# An antibody Fv against a TipAS domain protein

The target is a TipAS antibiotic-recognition domain-containing protein from Lactobacillaceae.

Target sequence: MSKKKAKKQAKVEKQISDQYGDQEVKQSQQNWNSYSDEKKAAIIKESNEIFVDLAKLKDEDPDSEKVQQLMVRWHQFLLNFYNPSIELLRGLNEMYADDPKFKKKFEKIDPDLPDFLHASIDTYVDKLEDQWVEENQNTLDNEL

Starting Fv, numbered sequentially along each chain: VH: QITLKESGPTLVKPTQTLTLTCTVSGFNVNLHTLHWIRQPPGKALEWLGVIYLLFITFYNAAFMSRLTITKDNSKNQVVLTMNNMDPVDTATYYCARTKPKQLALEYWGQGTLVTVSS VL: DIQMTQSPSSLSASVGDRVTITCKASQDISNYLAWYQQKPGKAPKLLIYDASSRATGVPDRFSGSGYGTDFTFTISSLQPEDIATYFCQQQDNVPETFGQGTKLEIK

Predicted complex (target, then binder):
């Protein structure tokens, strides 16, 4: 990869991180702090229901519309806490897969869930990156 | 350069609440898993708890009723609050961060000694 | 809670000696075990993660092995700067627990 191409690639990766990270962080934190204890409990229960529903789809392709709609629900659940960047979403996916405390939690729902969840989130995040690149193609091309 | 630094009071009276702050540099606190660990003088390390991405926490059950760990994203900090301090809680308190994609604690703060006495 | 029993509690050896320290977990922790070095007045320093992998910048003389419940940490040729206390830590389950430590001294 030429030095000019390598520099362009690094800039694209930064823009993806910046686009999905900072703008909504403040709003998400304000929302969570304003919620009653009952609403907070309902939000946590929703997260468990998402993982249970995902396990029911474990024989589907991670790329299927049903699976990816659950990933949208999962992403929207996270907005109650923080507006995650793409980097944060990938980090959370690795944490779910690598930490035995989370792996055991997901295995309790279904033994196949840890691997399926990892693949489903990874597919989802790849689609978010692809959408960002497509929407910003003119900016990227003009800088080359 | 990745750094962690614990700060807070060095002397606390019994029954008071301890608040310690871990200020980090060189990384975004929200993207990493941080732990609080303490070491009573001359004794083994004691794990207090962990805070993951998006404020997910696990606590040592022995301290759970009086322990809270939070992240302050705007200040790039992790905060430990421990209620009802007792002289047996005298220890050096550390915050530590995992290596990416690993469980082990690669980065440690220098530690802060907290003495609990009348 | 998973108990980590570390042996020996203290050890005296000469420069150049091979040093071996063991940790035994009270239940299967797979390879979710780390080894740390701690010098007086300092924070612990990670040496070994995942039971057998050396952390960045850790000299080759430090090694680890084991799986399940029985783990071994070895210094192949003891150096003067290796005077420290060594701890194992399990990361399999909450609470994460440390061995009581092995104080290593040079004869």
């Amino acid at each position: 990869m030429s030095k000019k191409k390598a520099k362009k690639q690094a800039k694209v990766e930064k823009q993806i991180s910046d686009q999905y990270g900072d703008q909504e962080v403040k709003q998400s934190q304000q929302n969570w702090n304003s919620y009653s204890d009952e609403k907070k409990a309902a939000i946590i229960k929703e997260s468990n229901e998402i993982f249970v529903d995902l396990a029911k789809l474990k024989d589907e392709d991670p790329d299927s519309e049903k699976v990816q709609q659950l990933m949208v629900r999962w992403h929207q659940f996270l907005l109650n806490f923080y507006n995650p960047s793409i980097e944060l979403l990938r980090g959370l996916n690795e944490m779910y897969a690598d930490d035995p405390k989370f792996k055991k939690k997901f295995e309790k729902i279904d033994p196949d869930l840890p691997d399926f969840l990892h693949a489903s989130i990874d597919t989802y995040v790849d689609k978010l990156e692809d959408q960002w690149v497509e929407e910003n193609q003119n900016t990227l091309d003009n800088e080359l | 350069q990745i750094t962690l630094k614990e700060s807070g009071p060095t002397l606390v009276k019994p029954t008071q609440t301890l608040t310690l702050t871990c200020t980090v540099s060189g990384f975004n606190v929200n993207l990493h898993t941080l732990h609080w660990i303490r070491q009573p003088p001359g004794k083994a390390l004691e794990w207090l708890g962990v805070i993951y991405l998006l404020f997910i926490t696990f606590y040592n059950a022995a301290f759970m009723s009086r322990l809270t760990i939070t992240k302050d994203n705007s200040k790039n900090q992790v905060v430990l609050t421990m209620n009802n301090m007792d002289p047996v809680d005298t220890a050096t308190y550390y915050c530590a961060r995992t290596k990416p994609k690993q469980l082990a604690l690669e980065y440690w703060g220098q530690g802060t000694l907290v003495t609990v006495s009348s | 809670d998973i108990q980590m029993t570390q042996s020996p509690s203290s050890l005296s050896a000469s420069v150049g000696d091979r040093v071996t320290i063991t940790c035994k977990a009270s239940q299967d922790i797979s390879n979710y075990l780390a080894w740390y070095q701690q010098k007086p007045g300092k924070a612990p320093k990670l040496l070994i993660y995942d039971a057998s992998s050396r952390a960045t910048g850790v000299p080759d003389r430090f090694s680890g092995s084991g799986y399940g419940t029985d783990f071994t940490f070895t210094i192949s040729s003891l150096q003067p700067e290796d005077i420290a206390t060594y701890f194992c830590q399990q990361q399999d389950n909450v609470p994460e627990t440390f061995g009581q430590g092995t104080k290593l001294e040079i004869k």

Every structure and binding outcome here is computed, and none is measured.

## The loops around target residues 94 to 104

Round 1 tries heavy-chain Y52I. Tyr52 rests against target Met95, Asp99 and Phe102 and hydrogen-bonds to Asp99. Is the variant at least as good as the start?

Result: No, it is predicted to fall far short. No reliable binding pose emerges. Isoleucine has neither ring nor hydroxyl, and either loss may matter.

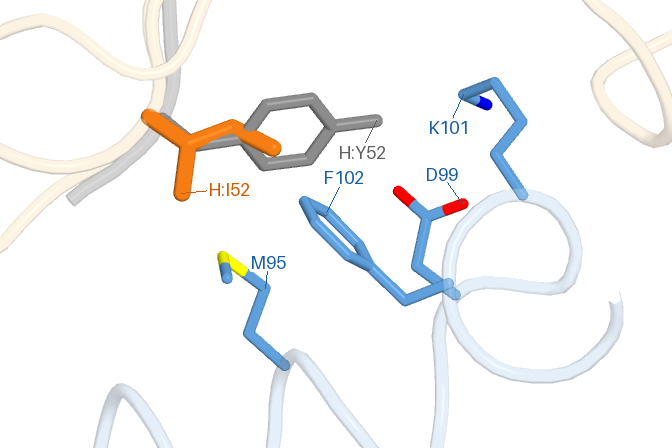
Heavy-chain Y52I overlaid on the earlier pose, with the old side chain gray, the new one orange and target Met95, Asp99, Lys101 and Phe102 blue. Only one of the repeated predictions is pictured each time, with dashes for its possible hydrogen bonds; a bond that most other predictions lack is treated as absent in the text.

Round 2 combines heavy-chain F55S + light-chain D92L. Phe55 touches target Phe81, while Asp92 makes a salt bridge and a backbone hydrogen bond with target Lys104. Better, worse or equivalent?

Result: A far worse predicted binder. Its placement is uncertain. Losing aromatic packing, a charge pair or both could be responsible.

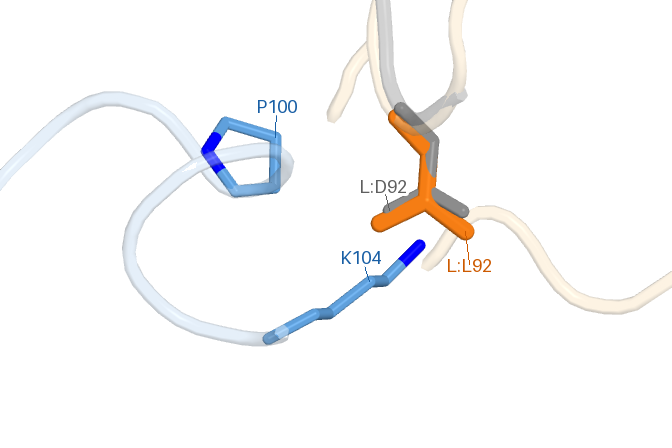
Light-chain D92L overlaid on the earlier pose, beside target Pro100 and Lys104.

Round 3 brings heavy-chain K101R + light-chain E96W. Heavy-chain Lys101 lies against target Glu94, and light-chain Glu96 forms a salt bridge with the target's own Lys101. What should we expect?

Result: Binding is likely much impaired. The complex cannot be modelled with confidence. Arginine keeps its position's charge, so tryptophan is the likelier culprit, though neither is tested alone.

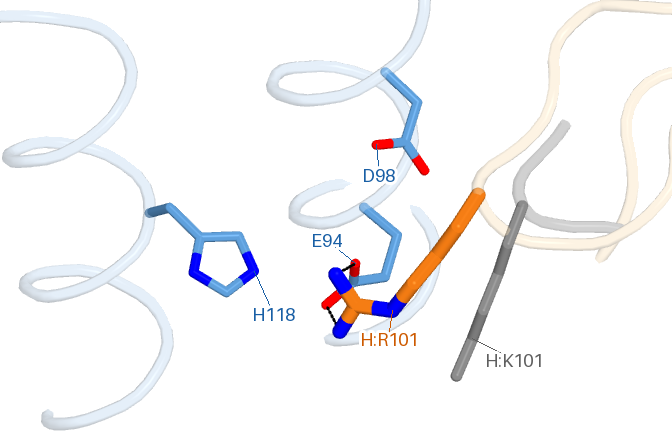
Heavy-chain K101R with target Glu94, Asp98 and His118.

## Heavy-chain CDR-H1 and CDR-H2

Round 4 makes heavy-chain N30S + Y52V. Asn30 only grazes target Tyr82 and Leu88, while Tyr52 meets target Met95, Asp99 and Phe102. Does this pair hold its own against the start?

Result: No, it falls far below in the prediction. There is no dependable pose. Given round 1, losing tyrosine may be explanation enough.

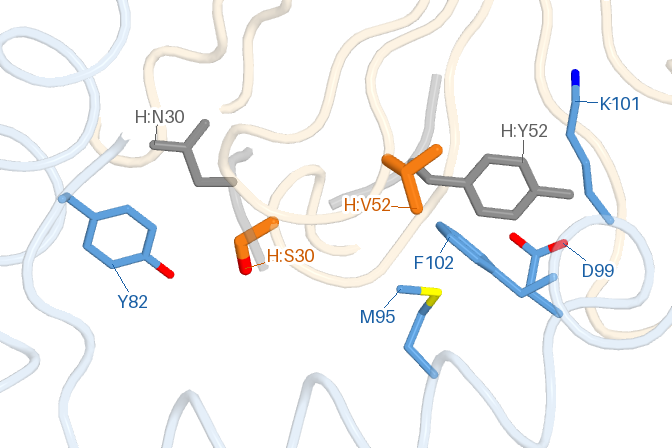
Heavy-chain N30S + Y52V with target Tyr82, Met95, Asp99 and Phe102.

Round 5 tests heavy-chain I56T, where isoleucine leans on target Phe102. Does a smaller, more polar residue help, hurt or change little?

Result: Predicted binding is about equivalent, and the start remains the best design so far. Threonine still reaches Phe102, which may explain the tolerance, although light-chain Gln91 loses its backbone hydrogen bond to target Lys101.

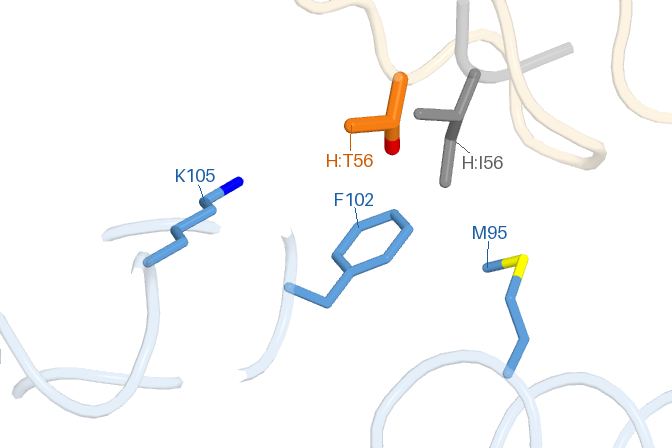
Heavy-chain I56T with target Met95, Phe102 and Lys105.

## CDR-L3 and the heavy-chain loops

Round 6 introduces light-chain N93D. Asn93 just brushes target Lys101 and Lys104. How should binding respond?

Result: It is likely improved, and the swap is carried forward. Asp93 only skims target Lys101, while heavy-chain Asn73 gains contact with target Val25. No new salt bridge appears, but longer-range attraction to the lysines is a plausible reason.

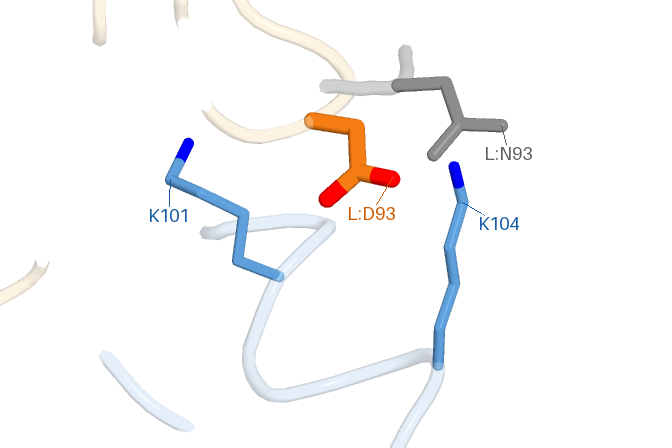
Light-chain N93D with target Lys101 and Lys104.

Round 7 tries heavy-chain L31F + L103Y. Leu31 touches target Leu88, and Leu103 touches target Asp99 and Pro100. Can two aromatics match the best design so far?

Result: No, they are predicted to miss by a wide margin. No convincing pose is found. One or both rings may be too bulky for spaces that fit leucine.

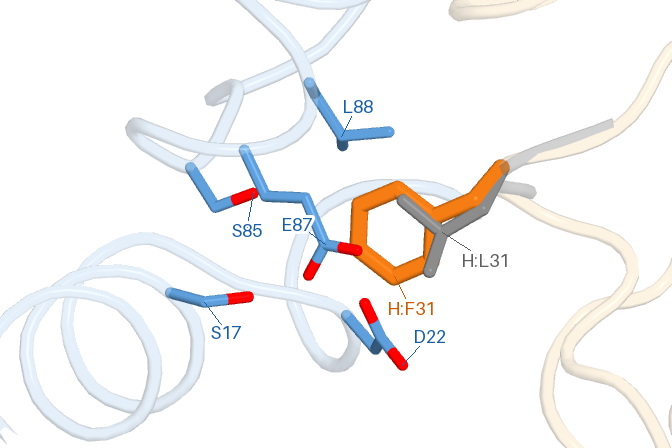
Heavy-chain L31F overlaid on the earlier pose, near target Ser85, Glu87 and Leu88.

Round 8 pairs heavy-chain Y52I + light-chain D93E. Tyr52 still hydrogen-bonds to target Asp99 beside Met95 and Phe102, while Asp93 hardly reaches target Lys101. Stronger, weaker or the same?

Result: Far weaker, as computed. The pose is unresolved, as with Y52I alone, so we learn little about glutamate.

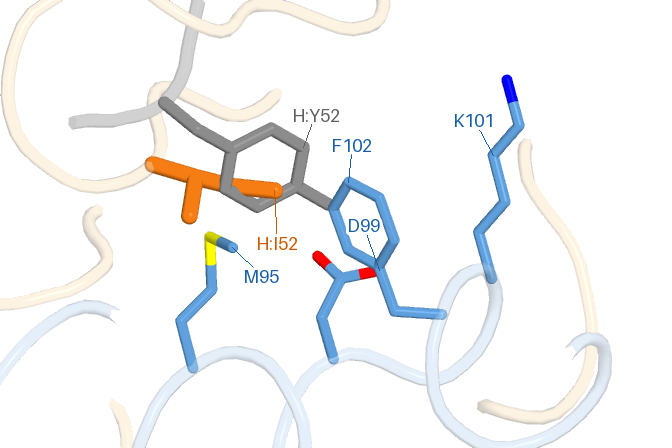
Heavy-chain Y52I with target Met95, Asp99, Lys101 and Phe102.

Round 9 makes heavy-chain I56A + K101V. Ile56 contacts target Phe102, and heavy-chain Lys101 now only grazes target Glu94 and Asp98. What is the forecast?

Result: Binding is likely greatly impaired. Ala56 still meets Phe102, but Val101 has no consistent partner and the Fv shifts. Despite some new contacts, heavy-chain Leu31, Leu53 and Phe55 lose target Leu88, Gly91 and Tyr82, respectively. That rearrangement may be the cost, and either swap could cause it.

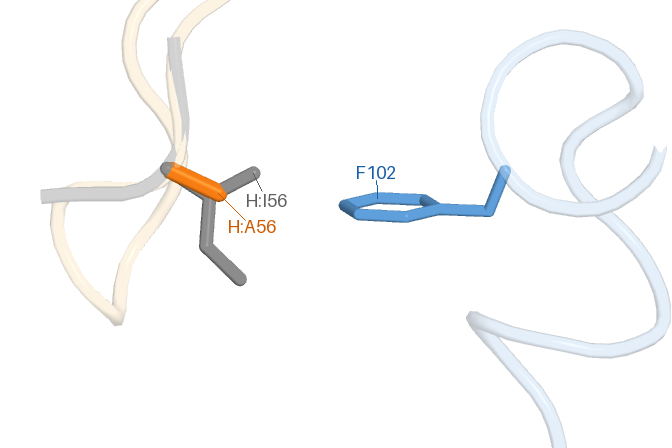
Heavy-chain I56A beside target Phe102, with the old binder overlaid on the new pose.

Round 10 combines heavy-chain N30I + light-chain D92Y. Asn30 lightly touches target Val25 and Leu88, and Asp92 forms a salt bridge with target Lys104. Does this variant measure up?

Result: Yes, it is predicted to surpass the best design so far, and both swaps are kept. Ile30 settles against target Tyr82. Tyr92 lies on target Pro100 and Lys104, with a backbone hydrogen bond to the latter, and light-chain Asp93 takes over the salt bridge. Added packing with a charge pair preserved may outweigh heavy-chain Asn73 losing target Val25.

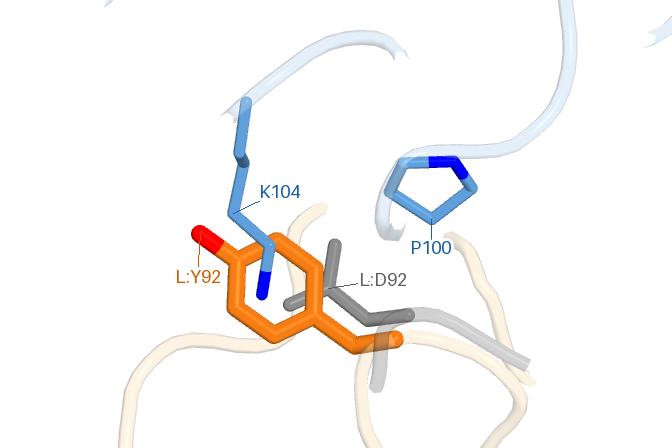
Light-chain D92Y with target Pro100 and Lys104.

Round 11 tests heavy-chain L31I + light-chain D93T. Leu31 contacts target Glu87 and Leu88, while Asp93 pairs with target Lys104. Is this a better, worse or equal binder?

Result: A worse one, by prediction. Ile31 keeps only Leu88, Thr93 scarcely reaches Lys104, and heavy-chain Leu54 loses target Leu88. The missing salt bridge and thinner packing could both contribute.

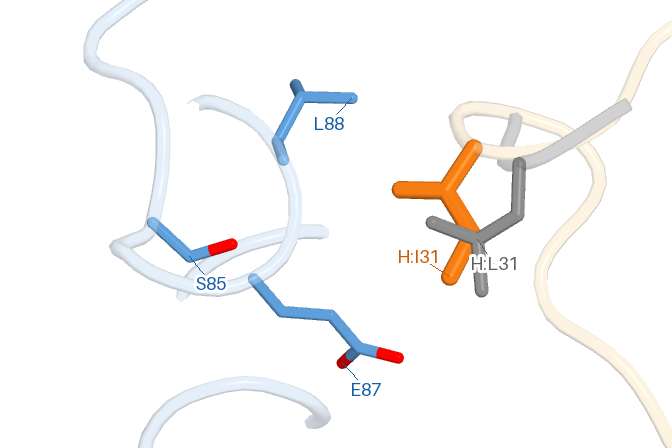
Heavy-chain L31I with target Ser85, Glu87 and Leu88.

## CDR-H2 and the light-chain loops

Round 12 brings heavy-chain L53K. Leu53 sits against target Leu88, Gly91 and Leu92. What should lysine do here?

Result: It likely impairs binding. Lys53 retains only Gly91, and heavy-chain Phe55 loses target Tyr82. A charged side chain probably suits this nonpolar surface poorly.

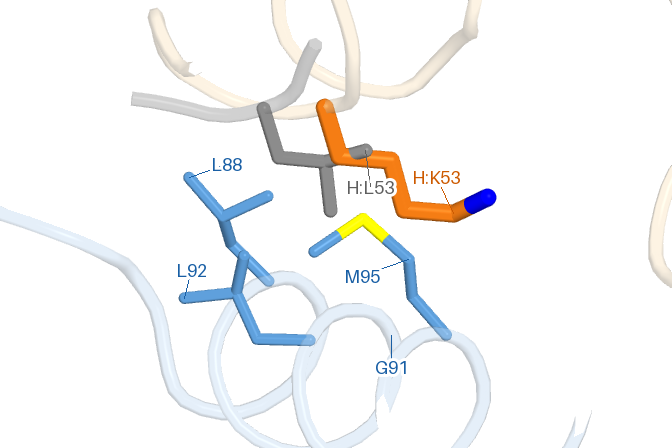
Heavy-chain L53K with target Leu88, Gly91, Leu92 and Met95.

Round 13 tries light-chain Y32R, replacing a ring that rests on target Pro100. Does arginine do at least as well?

Result: No, its predicted binding falls short. Arg32 keeps the Pro100 contact and adds a hydrogen bond to the backbone of target Asp98, so the contacts alone do not explain the drop. Perhaps a ring fits proline better, or nearby target lysines repel the charge.

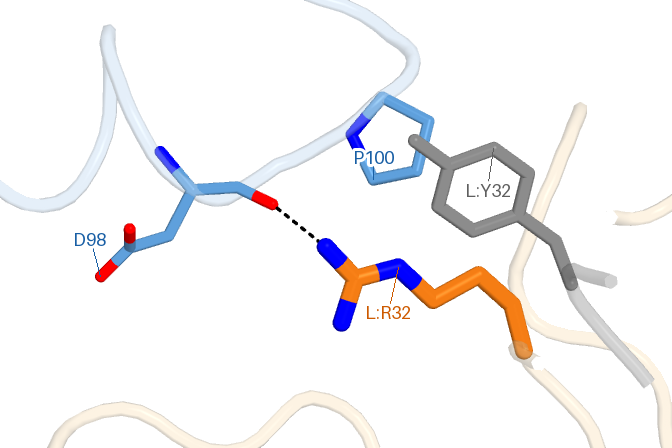
Light-chain Y32R with target Asp98 and Pro100.

Round 14 joins heavy-chain Y52L + light-chain Y32L. The first tyrosine engages target Met95, Asp99 and Phe102, and the second covers target Pro100. Are leucines better, worse or equivalent?

Result: Far worse for modelled binding. No trustworthy pose emerges. The other swaps at heavy-chain 52 suggest that hydrophobicity alone is insufficient there, though Y32L may add to the loss.

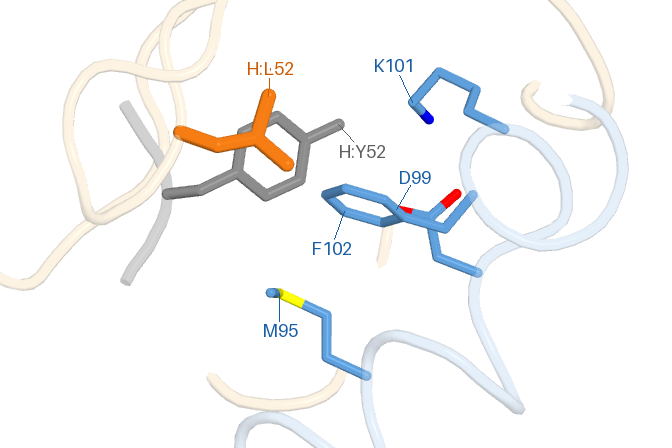
Heavy-chain Y52L with target Met95, Asp99, Lys101 and Phe102.

Round 15 makes heavy-chain L54F + light-chain Y92D. Leu54 touches target Leu78, Tyr82, Leu88 and Leu92, while light-chain Tyr92 lies on target Pro100 and Lys104. Which way should binding move?

Result: It is likely improved, and both swaps are carried forward. Phe54 keeps leucine's partners and adds target Phe81 and Pro84, plus a backbone hydrogen bond to Tyr82. Light-chain Asp92 regains its salt bridge to target Lys104.

Elsewhere in the heavy chain, Ile30 and Tyr52 gain hydrogen bonds to target Tyr82 and Lys101, respectively, and Phe55 reaches target Trp32, while Leu31 and Leu53 lose some packing. Better filling of a hydrophobic pocket is a plausible reason, but the swaps are not tested separately.

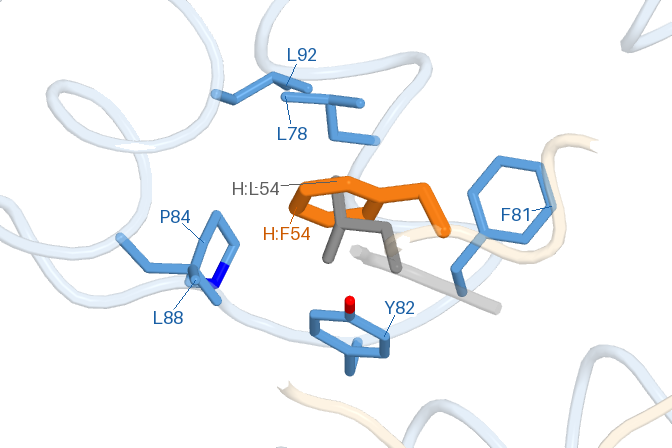
Heavy-chain L54F with target Leu78, Phe81, Tyr82, Pro84, Leu88 and Leu92.

Round 16 tests heavy-chain Y52W. Tyr52 now contacts target Met95, Asp99, Lys101 and Phe102, hydrogen-bonding to both charged residues. Can another aromatic clear the bar?

Result: No, it is predicted to fall far short. The Fv cannot be placed reliably. Tryptophan is larger and lacks the hydroxyl, suggesting that this site needs tyrosine's particular shape and hydrogen bonding.

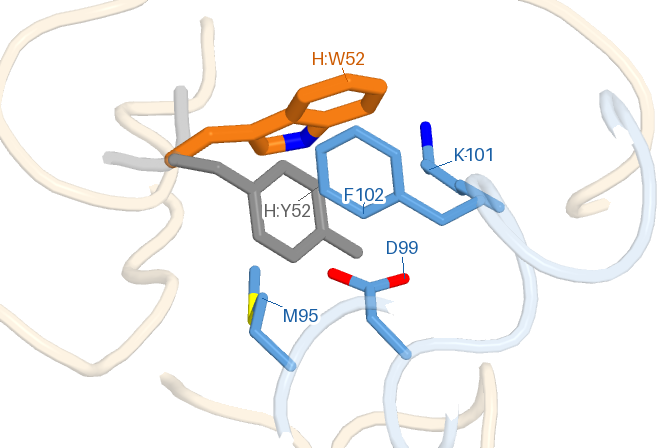
Heavy-chain Y52W with target Met95, Asp99, Lys101 and Phe102.

## The whole interface

The best design overall comes from round 15 and carries heavy-chain N30I + L54F and light-chain N93D. Its predicted binding is far better than the start's, with a confidently modelled interface.

Final sequence: VH: QITLKESGPTLVKPTQTLTLTCTVSGFNVILHTLHWIRQPPGKALEWLGVIYLFFITFYNAAFMSRLTITKDNSKNQVVLTMNNMDPVDTATYYCARTKPKQLALEYWGQGTLVTVSS VL: DIQMTQSPSSLSASVGDRVTITCKASQDISNYLAWYQQKPGKAPKLLIYDASSRATGVPDRFSGSGYGTDFTFTISSLQPEDIATYFCQQQDDVPETFGQGTKLEIK

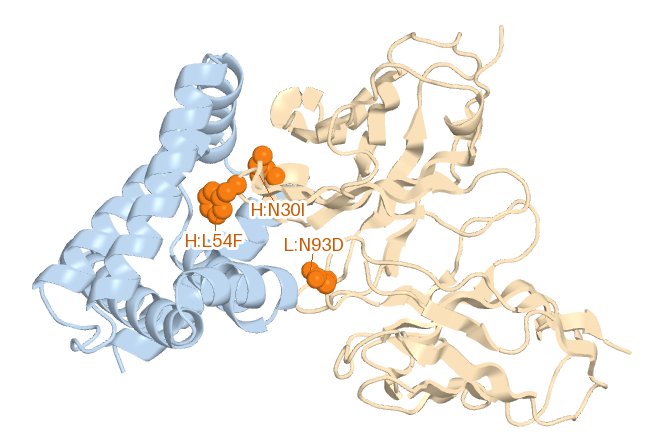
The final complex, with the target pale blue, the binder pale orange and side chains that differ from the start as orange spheres.

So what does this target want? The predictions favor tyrosine at heavy-chain 52, hydrogen-bonded to target Asp99 and Lys101. Around target Phe81, Tyr82 and Leu88, they favor hydrophobic heavy-chain residues: Ile30, Leu31, Leu53, Phe54 and Phe55. Heavy-chain 56 accepts isoleucine or threonine. On the light chain, they favor Tyr32 against target Pro100 and the acidic Asp92, Asp93 and Glu96 facing target Lys101 and Lys104.

They argue against replacing heavy-chain Tyr52 with an aliphatic residue or tryptophan, and against positive charge at heavy-chain 53 or light-chain 32. Less certainly, since the evidence comes from paired swaps, they disfavor removing the light-chain acids without compensation, shrinking heavy-chain Phe55, or putting rings at both heavy-chain 31 and 103.